Fitting a small helical binder to an archaeal DUF1699 protein

A surface that mixes oily and charged side chains asks a binder to cover the first without stranding the second away from water. The site on this archaeal DUF1699 family protein posed that problem, with phenylalanines and methionines set among lysines and arginines on its helices.

The target sequence was: MKIRVVSSKDEIMLLSSDERIVHLAFRPSDKDIFSLIKTCPGIKAIHVPCSYEKTISRSIRMFLNMQNIALLEGDVWGHRKDINEYYEIKKSFIDRINELKNEGNNEKEIFKKMKKETRLSQDLINYIIDS

The starting design was a minibinder of 73 residues: SEENVREVKSMTKEEMVETLRDLVGMKIYLPNPEAIEKIEELEELVIENARKRGGEYERVVKKGRELIKEYRQ

Predicted complex (target, then binder):
């Protein structure tokens, strides 16, 4: 699984229409969120740092919910955009999450175990569990 | 959606008016009719909840409809 990292509102217009999960490494306005959805009509999740997530309005949250777009909070720790525009989640981590799920672990238990091996956000892990 | 229904049920009169004002204002930025339709569904969700509550919440219904009418002009 890979997440497109976006560093500015100007970059939104350059995105491939096929992007499904985007991380916003800047504070988005309402207009930025609409531009993102227009550019990427198949978008399934928007991942934002915690401090920026707190500033997203109630109205935008309700709109994203109506569009079945997940709003996820977390950082893309260790990502180098100058090397790769994508934050890549190794298949081994996806397989490990699914293995723990199949063993009957709940979301809290899976997060505790996964944070020993990765710095994935809790919201991102929960998104993977539900997919 | 159930999350949006729960969110609306938790709102005060002032929060409902603020939300309706925000929703109407967002339509200025929306690029297409399908996105506008989704906003209008949310407007109706808030207005219908206010109507069902009755009493003081009729002010929310009246104000909400005024805001929507002003946008369409």
């Amino acid at each position: 699984m890979k997440i497109r990292v976006v560093s500015s509102k100007d970059e939104i217009m350059l995105l491939s229409s096929d992007e499904r999960i985007v991380h916003l490494a800047f504070r988005p306005s309402d207009k930025d969120i609409f531009s993102l959805i227009k550019t990427c009509p198949g978008i399934k999740a928007i991942h934002v740092p915690c401090s920026y997530e707190k500033t997203i309005s109630r109205s935008i949250r309700m709109f994203l919910n109506m569009q079945n777009i997940a709003l996820l909070e977390g950082d893309v720790w260790g990502h180098r955009k100058d090397i790769n525009e994508y934050y890549e989640i190794k298949k081994s981590f996806i397989d490990r999450i699914n293995e723990l799920k199949n063993e009957g672990n709940n979301e809290k238990e899976i997060f505790k175990k996964m944070k020993k091996e990765t710095r994935l956000s809790q919201d991102l892990i929960n998104y993977i569990i539900d997919s | 959606s159930e999350e949006n229904v729960r969110e609306v049920k938790s709102m005060t009169k002032e929060e409902m008016v603020e939300t309706l004002r925000d929703l109407v204002g967002m339509k200025i930025y929306l690029p297409n009719p399908e996105a506008i339709e989704k906003i209008e569904e949310l407007e109706e969700l808030v207005i219908e909840n206010a109507r069902k509550r009755g009493g003081e919440y009729e002010r929310v219904v009246k104000k909400g409809r005024e805001l929507i009418k002003e946008y369409r002009q």

All structures and outcomes here were computed predictions, not laboratory measurements. Each variant carried edits to the binder and was compared with the parent, the best design up to that point.

The first variant combined Glu3Asn, Leu23Asn and Lys38Asn. Glu3 had hydrogen-bonded to target Asn65, Leu23 had rested on target Ser59, and binder Lys38 had grazed target Phe63, Met66 and Gln67. The variant underperformed badly in silico and could not be placed reliably. Losing the nonpolar bulk of Leu23 was one plausible cause.

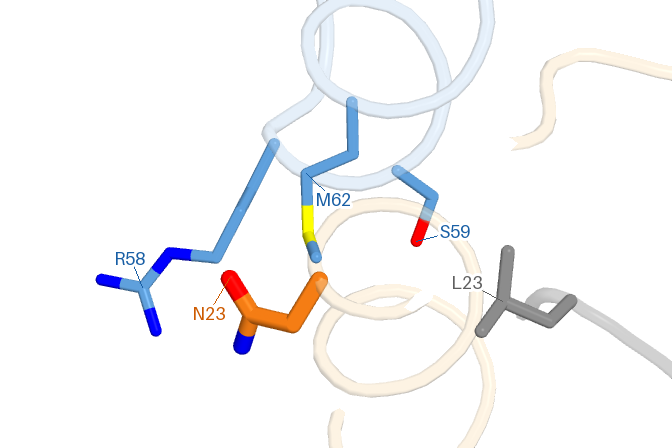
Leu23Asn is overlaid on the parent's pose near target Arg58, Ser59 and Met62, with the old side chain gray, the new one orange and target residues blue. Here and below, any dashes link polar atoms that lie close in one sampled model; some don't hold up in repeat predictions, and the text doesn't count them.

Pro31Arg and Ile39Met replaced a loop proline lying against target Lys38 and a third-helix residue touching target Phe63. The modelled interface deteriorated. Met39 reached target Phe34 as well, but binder Met26 lost that contact with Phe63, and Arg31 brought positive charge close to the target lysine, probably causing repulsion.

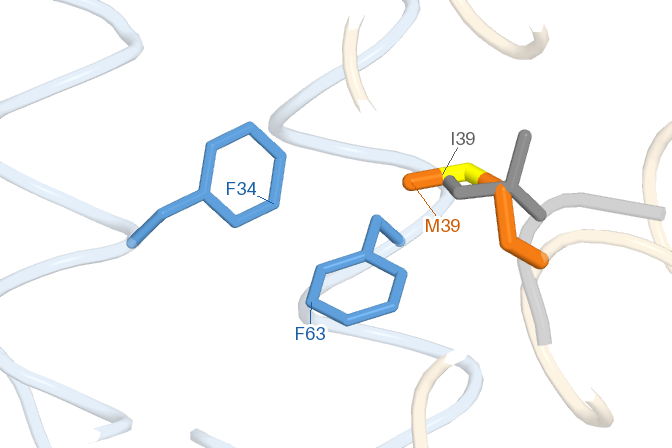
Ile39Met is shown with target Phe34 and Phe63.

Val8Phe, Tyr29Trp and Pro31Trp enlarged residues that had, respectively, brushed target Met62, covered target Lys31 and Phe34, and met target Lys38. This variant underperformed by a wide margin. Phe8 lay on Met62, Trp29 kept the tyrosine's partners, and Trp31 added target Phe34 and Ile37. However, binder Asn4 lost its hydrogen bond to the Met62 backbone and binder Glu7 its packing against target Arg58, suggesting that the rings displaced the first helix.

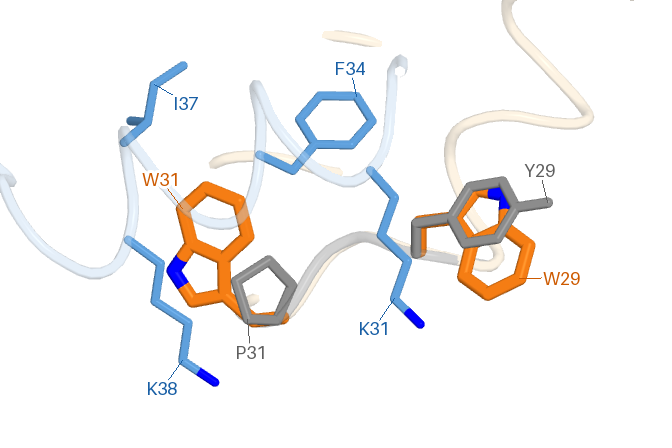
Tyr29Trp and Pro31Trp appear with target Lys31, Phe34, Ile37 and Lys38.

Asn4Leu was paired with Leu42Ile. Asn4 had hydrogen-bonded to target Asn65 and the Met62 backbone, while Leu42 had spanned target Met62, Phe63 and Met66. The pair underperformed in silico. Leu4 gained Met66 but could not supply the hydrogen bonds, and Ile42 no longer reached Phe63; either loss could have mattered.

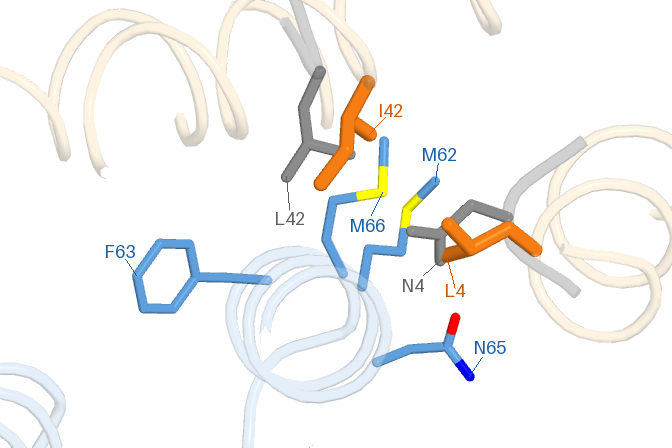
Asn4Leu and Leu42Ile are shown with target Met62, Phe63, Asn65 and Met66.

Met11Gln and Glu41Met altered one residue resting on target Arg58 and Met62 and another on target Met66. Here the modelled interface deteriorated. Met41 kept its partner and binder Glu15 settled against Arg58, but Gln11 made only glancing contact, perhaps because an amide suited that spot less well than a thioether.

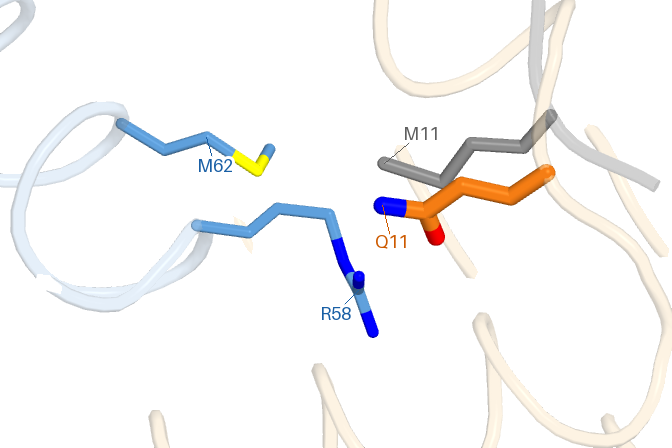
Met11Gln appears beside target Arg58 and Met62.

Val8Thr, Met11Val and Leu42Arg all changed neighbors of target Met62, with Leu42 also touching target Phe63 and Met66. A severe deterioration of the modelled interface followed, leaving no dependable arrangement. Forcing a charge into that oily cluster was the likeliest cost.

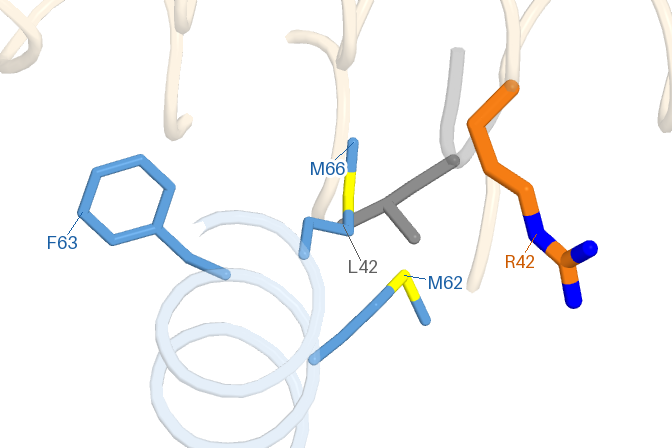
Leu42Arg is shown with target Met62, Phe63 and Met66.

Glu3Arg, Glu15Pro and Ile39Pro replaced a hydrogen-bond partner of target Asn65, a salt-bridge partner of target Arg58 and a contact with target Phe63. The variant greatly underperformed in silico, and its position was uncertain. Proline lacks a backbone amide hydrogen, so the second and third helices may have been disturbed.

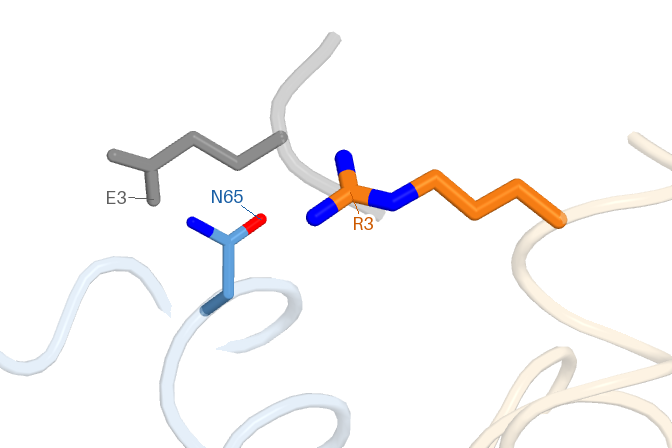
Glu3Arg is overlaid on the parent's pose beside target Asn65.

Asn4Ser shortened the side chain bonded to target Asn65 and Met62, and Leu23Tyr put a phenol in place of the leucine on target Ser59. The modelled interface deteriorated sharply, with no credible docking. Serine may have fallen short of its partners, or the tyrosine hydroxyl may have fitted poorly.

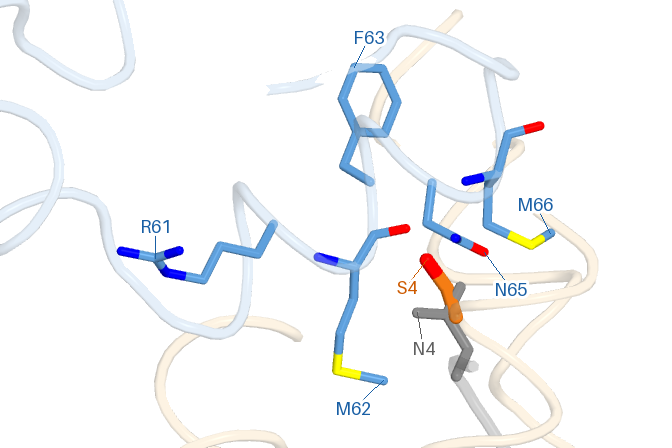
Asn4Ser is overlaid on the parent's pose near target Arg61, Met62, Phe63, Asn65 and Met66.

Glu15Arg and Asp22Asn changed the acid paired with target Arg58 and another that skimmed target Ser59. Together they underperformed heavily, giving no trustworthy complex. Turning a salt bridge into a meeting of like charges offered a ready explanation.

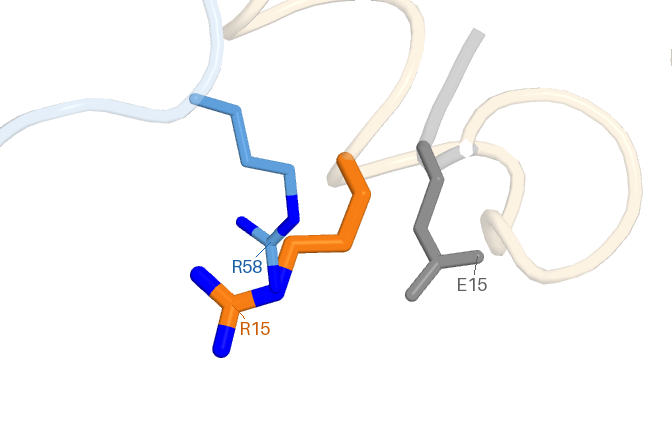
Glu15Arg is shown with target Arg58.

Leu23Lys, Leu30Val and Glu41Arg altered contacts with target Ser59, Phe34 and Met66, respectively. The modelled interface deteriorated drastically, and the binder found no settled position. Extra positive charge probably suited this basic site poorly, and valine offered Phe34 less surface.

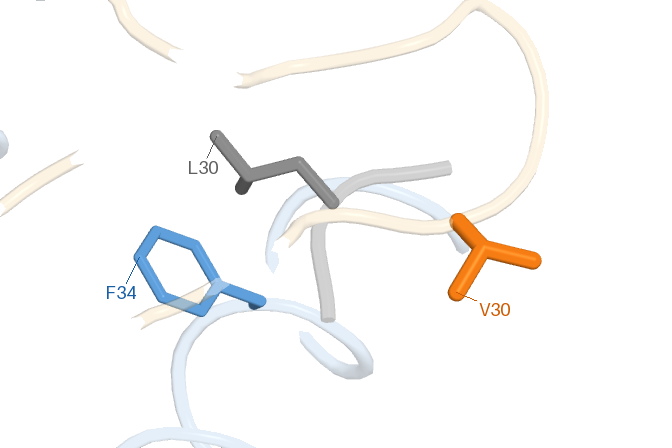
Leu30Val appears beside target Phe34.

Glu7Arg, Leu23Phe and Leu30Phe came next. Glu7 had touched target Met62 and formed a salt bridge with target Arg58, while the leucines had met target Ser59 and Phe34. This variant outperformed the parent in silico, and all three edits were carried forward. Arg7 moved to target Arg61, and binder Glu15 leaned against Arg58. The phenylalanines kept the leucines' partners, Phe23 adding target Met62 and Phe30 target Lys38. Broader nonpolar coverage may have helped, although no edit was tested alone.

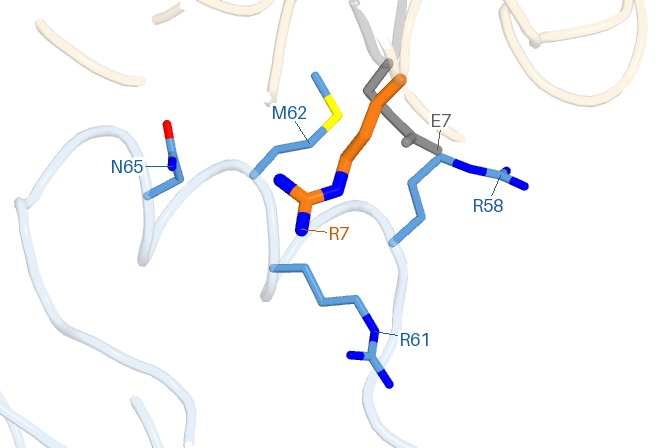
Glu7Arg is shown with target Arg58, Arg61, Met62 and Asn65.

Arg7Glu reverted the residue on target Arg61, while Met26Ile changed one lying across target Phe34, Ser59 and Ile60. The combination underperformed. Glu7 regained Met62 and its salt bridge to target Arg58, but binder Glu15 stopped packing against that arginine. Ile26 touched target Phe34 and Phe63, and binder Lys38 bonded to the target Met66 backbone. These exchanges did not clearly explain the result.

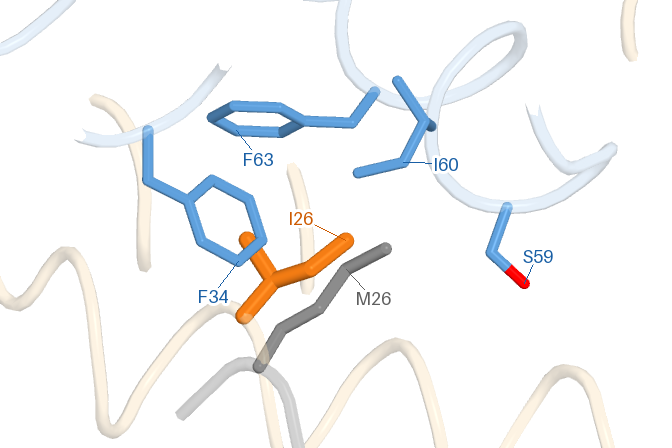
Met26Ile appears with target Phe34, Ser59, Ile60 and Phe63.

Asp22Gly removed a side chain that by then hydrogen-bonded to target Ser59, and Ala35Val enlarged one touching target Phe63. The modelled interface improved, and both edits passed into the parent. Val35 stayed on Phe63, while Gly22 hardly met Ser59. Binder Thr19 now lay against that serine, Glu3 against target Asn65, and Val8 against target Met62 as binder Met11 left it. The smaller residue at 22 may have let the helices settle more snugly.

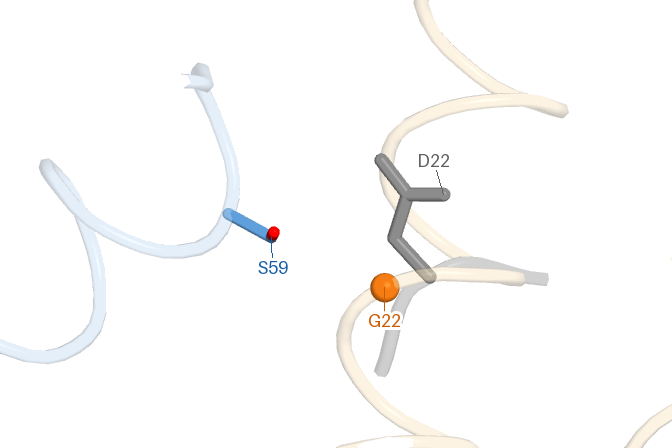
Asp22Gly is shown beside target Ser59.

Arg7Glu, Thr19Val and Ile39Val altered contacts with target Arg61, Ser59 and Phe63, respectively. In silico, the variant underperformed. Val39 kept Phe63, Val19 shifted to target Arg58, and Glu7 and binder Ser10 formed polar bonds to that arginine. Meanwhile binder Glu18 lost its salt bridge to it and Glu15 its packing. As in the earlier reversion, Glu7 may have competed with the second helix for Arg58.

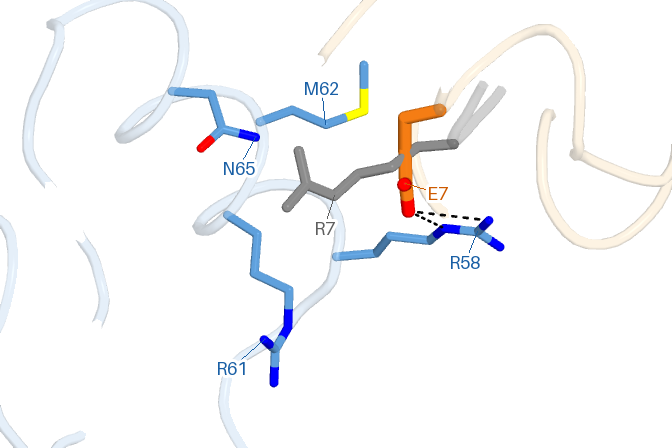
Arg7Glu appears with target Arg58, Arg61, Met62 and Asn65.

Glu15Asp, Phe23Ser and Tyr29Leu shrank the acid on target Arg58, the ring on target Ser59 and Met62, and a ring that touched target Phe34 and Lys38 and hydrogen-bonded to target Ser35. The modelled interface deteriorated steeply, with no convincing placement. Too much reach and surface had probably been removed at once.

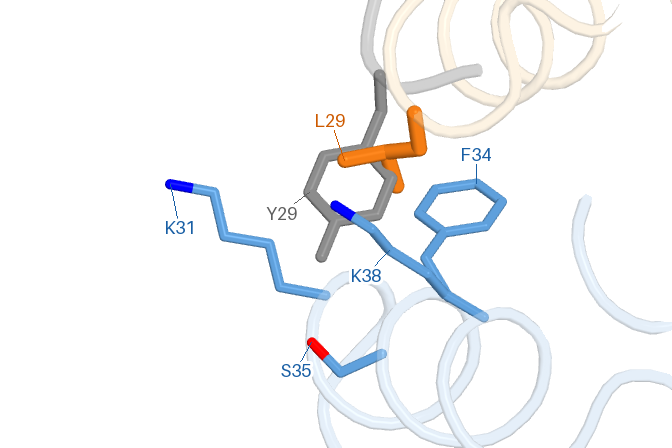
Tyr29Leu is shown with target Lys31, Phe34, Ser35 and Lys38.

Gly25Val and Met26Ile changed adjacent residues, the first without a steady partner and the second touching target Phe34, Ser59, Ile60 and Phe63. This pair outperformed the parent in silico and was retained. Val25 reached Phe34, and Ile26 kept all but Ile60. Binder Tyr29 traded its bond to target Ser35 for a backbone hydrogen bond with target Lys38, while binder Phe30 gained target Ile37 and binder Ile39 gained target Met66. Fuller enclosure of Phe34 was a likely benefit. Since Met26Ile had also appeared in a losing variant, its own worth remained unclear.

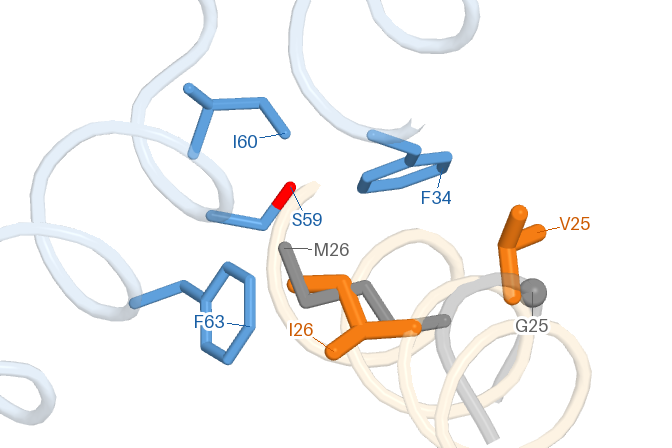
Met26Ile and Gly25Val appear with target Phe34, Ser59, Ile60 and Phe63.

Phe23Ile and Ile26Arg replaced the ring on target Ser59 and Met62 and its neighbor on target Phe34, Ser59 and Phe63. The variant fell far behind in silico and lacked a reliable binding mode. Burying arginine between aromatic rings was probably costly, as may have been the loss of Phe23.

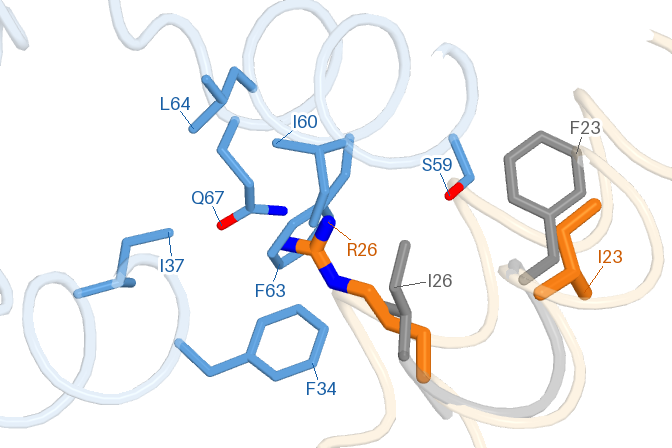
Ile26Arg and Phe23Ile are overlaid on the parent's pose near target Phe34, Ile37, Ser59, Ile60, Phe63, Leu64 and Gln67.

Glu15Tyr and Ile39Leu changed the acid paired with target Arg58 and a residue resting on target Met66. The modelled interface deteriorated greatly. Both new side chains touched the same partners, but the salt bridge was gone and binder Val8 left target Met62. Contact with the arginine apparently could not replace charge pairing.

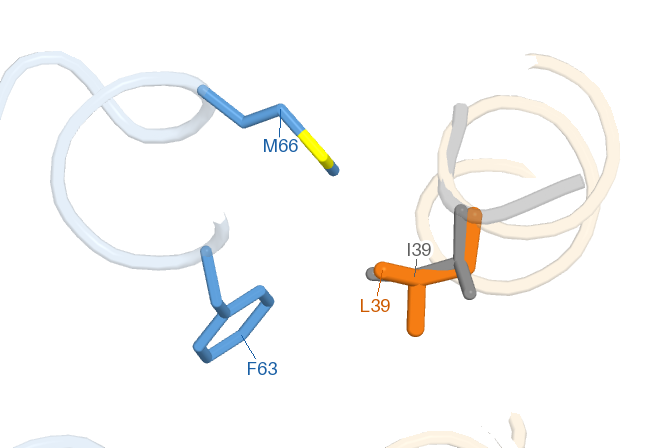
Ile39Leu is shown with target Phe63 and Met66.

The best design overall carried Glu7Arg, Asp22Gly, Leu23Phe, Gly25Val, Met26Ile, Leu30Phe and Ala35Val. It far outperformed the starting design in silico, and its interface was predicted with confidence.

Its sequence was: SEENVRRVKSMTKEEMVETLRGFVVIKIYFPNPEVIEKIEELEELVIENARKRGGEYERVVKKGRELIKEYRQ

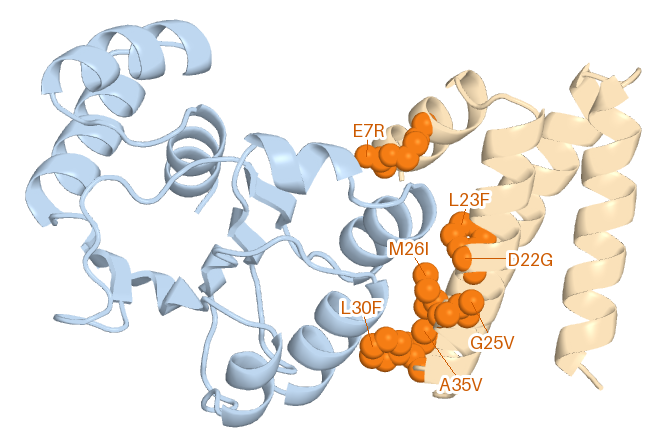
The whole final complex is shown with the target pale blue, the binder pale orange and the side chains that differ from the start as orange spheres.

The predictions favored a nonpolar center with specific polar partners at its edge, though edits always came in groups and individual roles remained inferences. Binder Val25, Ile26, Tyr29 and Phe30 surrounded target Phe34, with Ile26 and Phe30 also covering target Phe63. Binder Val8, Phe23, Ile39 and Leu42 supplied oily surface for the patch formed by target Met62 and Met66. Shape appeared to matter, since phenylalanine was the only replacement at 23 found in an improved variant. At the edge, the favored arrangement had binder Asn4 bonding to target Asn65 and the Met62 backbone, binder Glu15 and Glu18 pairing with target Arg58, arginine at binder position 7 and glycine at 22. The changes to avoid, on these predictions, were charges at binder positions 23, 26 and 42, positive charge facing target Lys38 or Arg58, prolines within helices, and replacement of Asn4 or Glu15.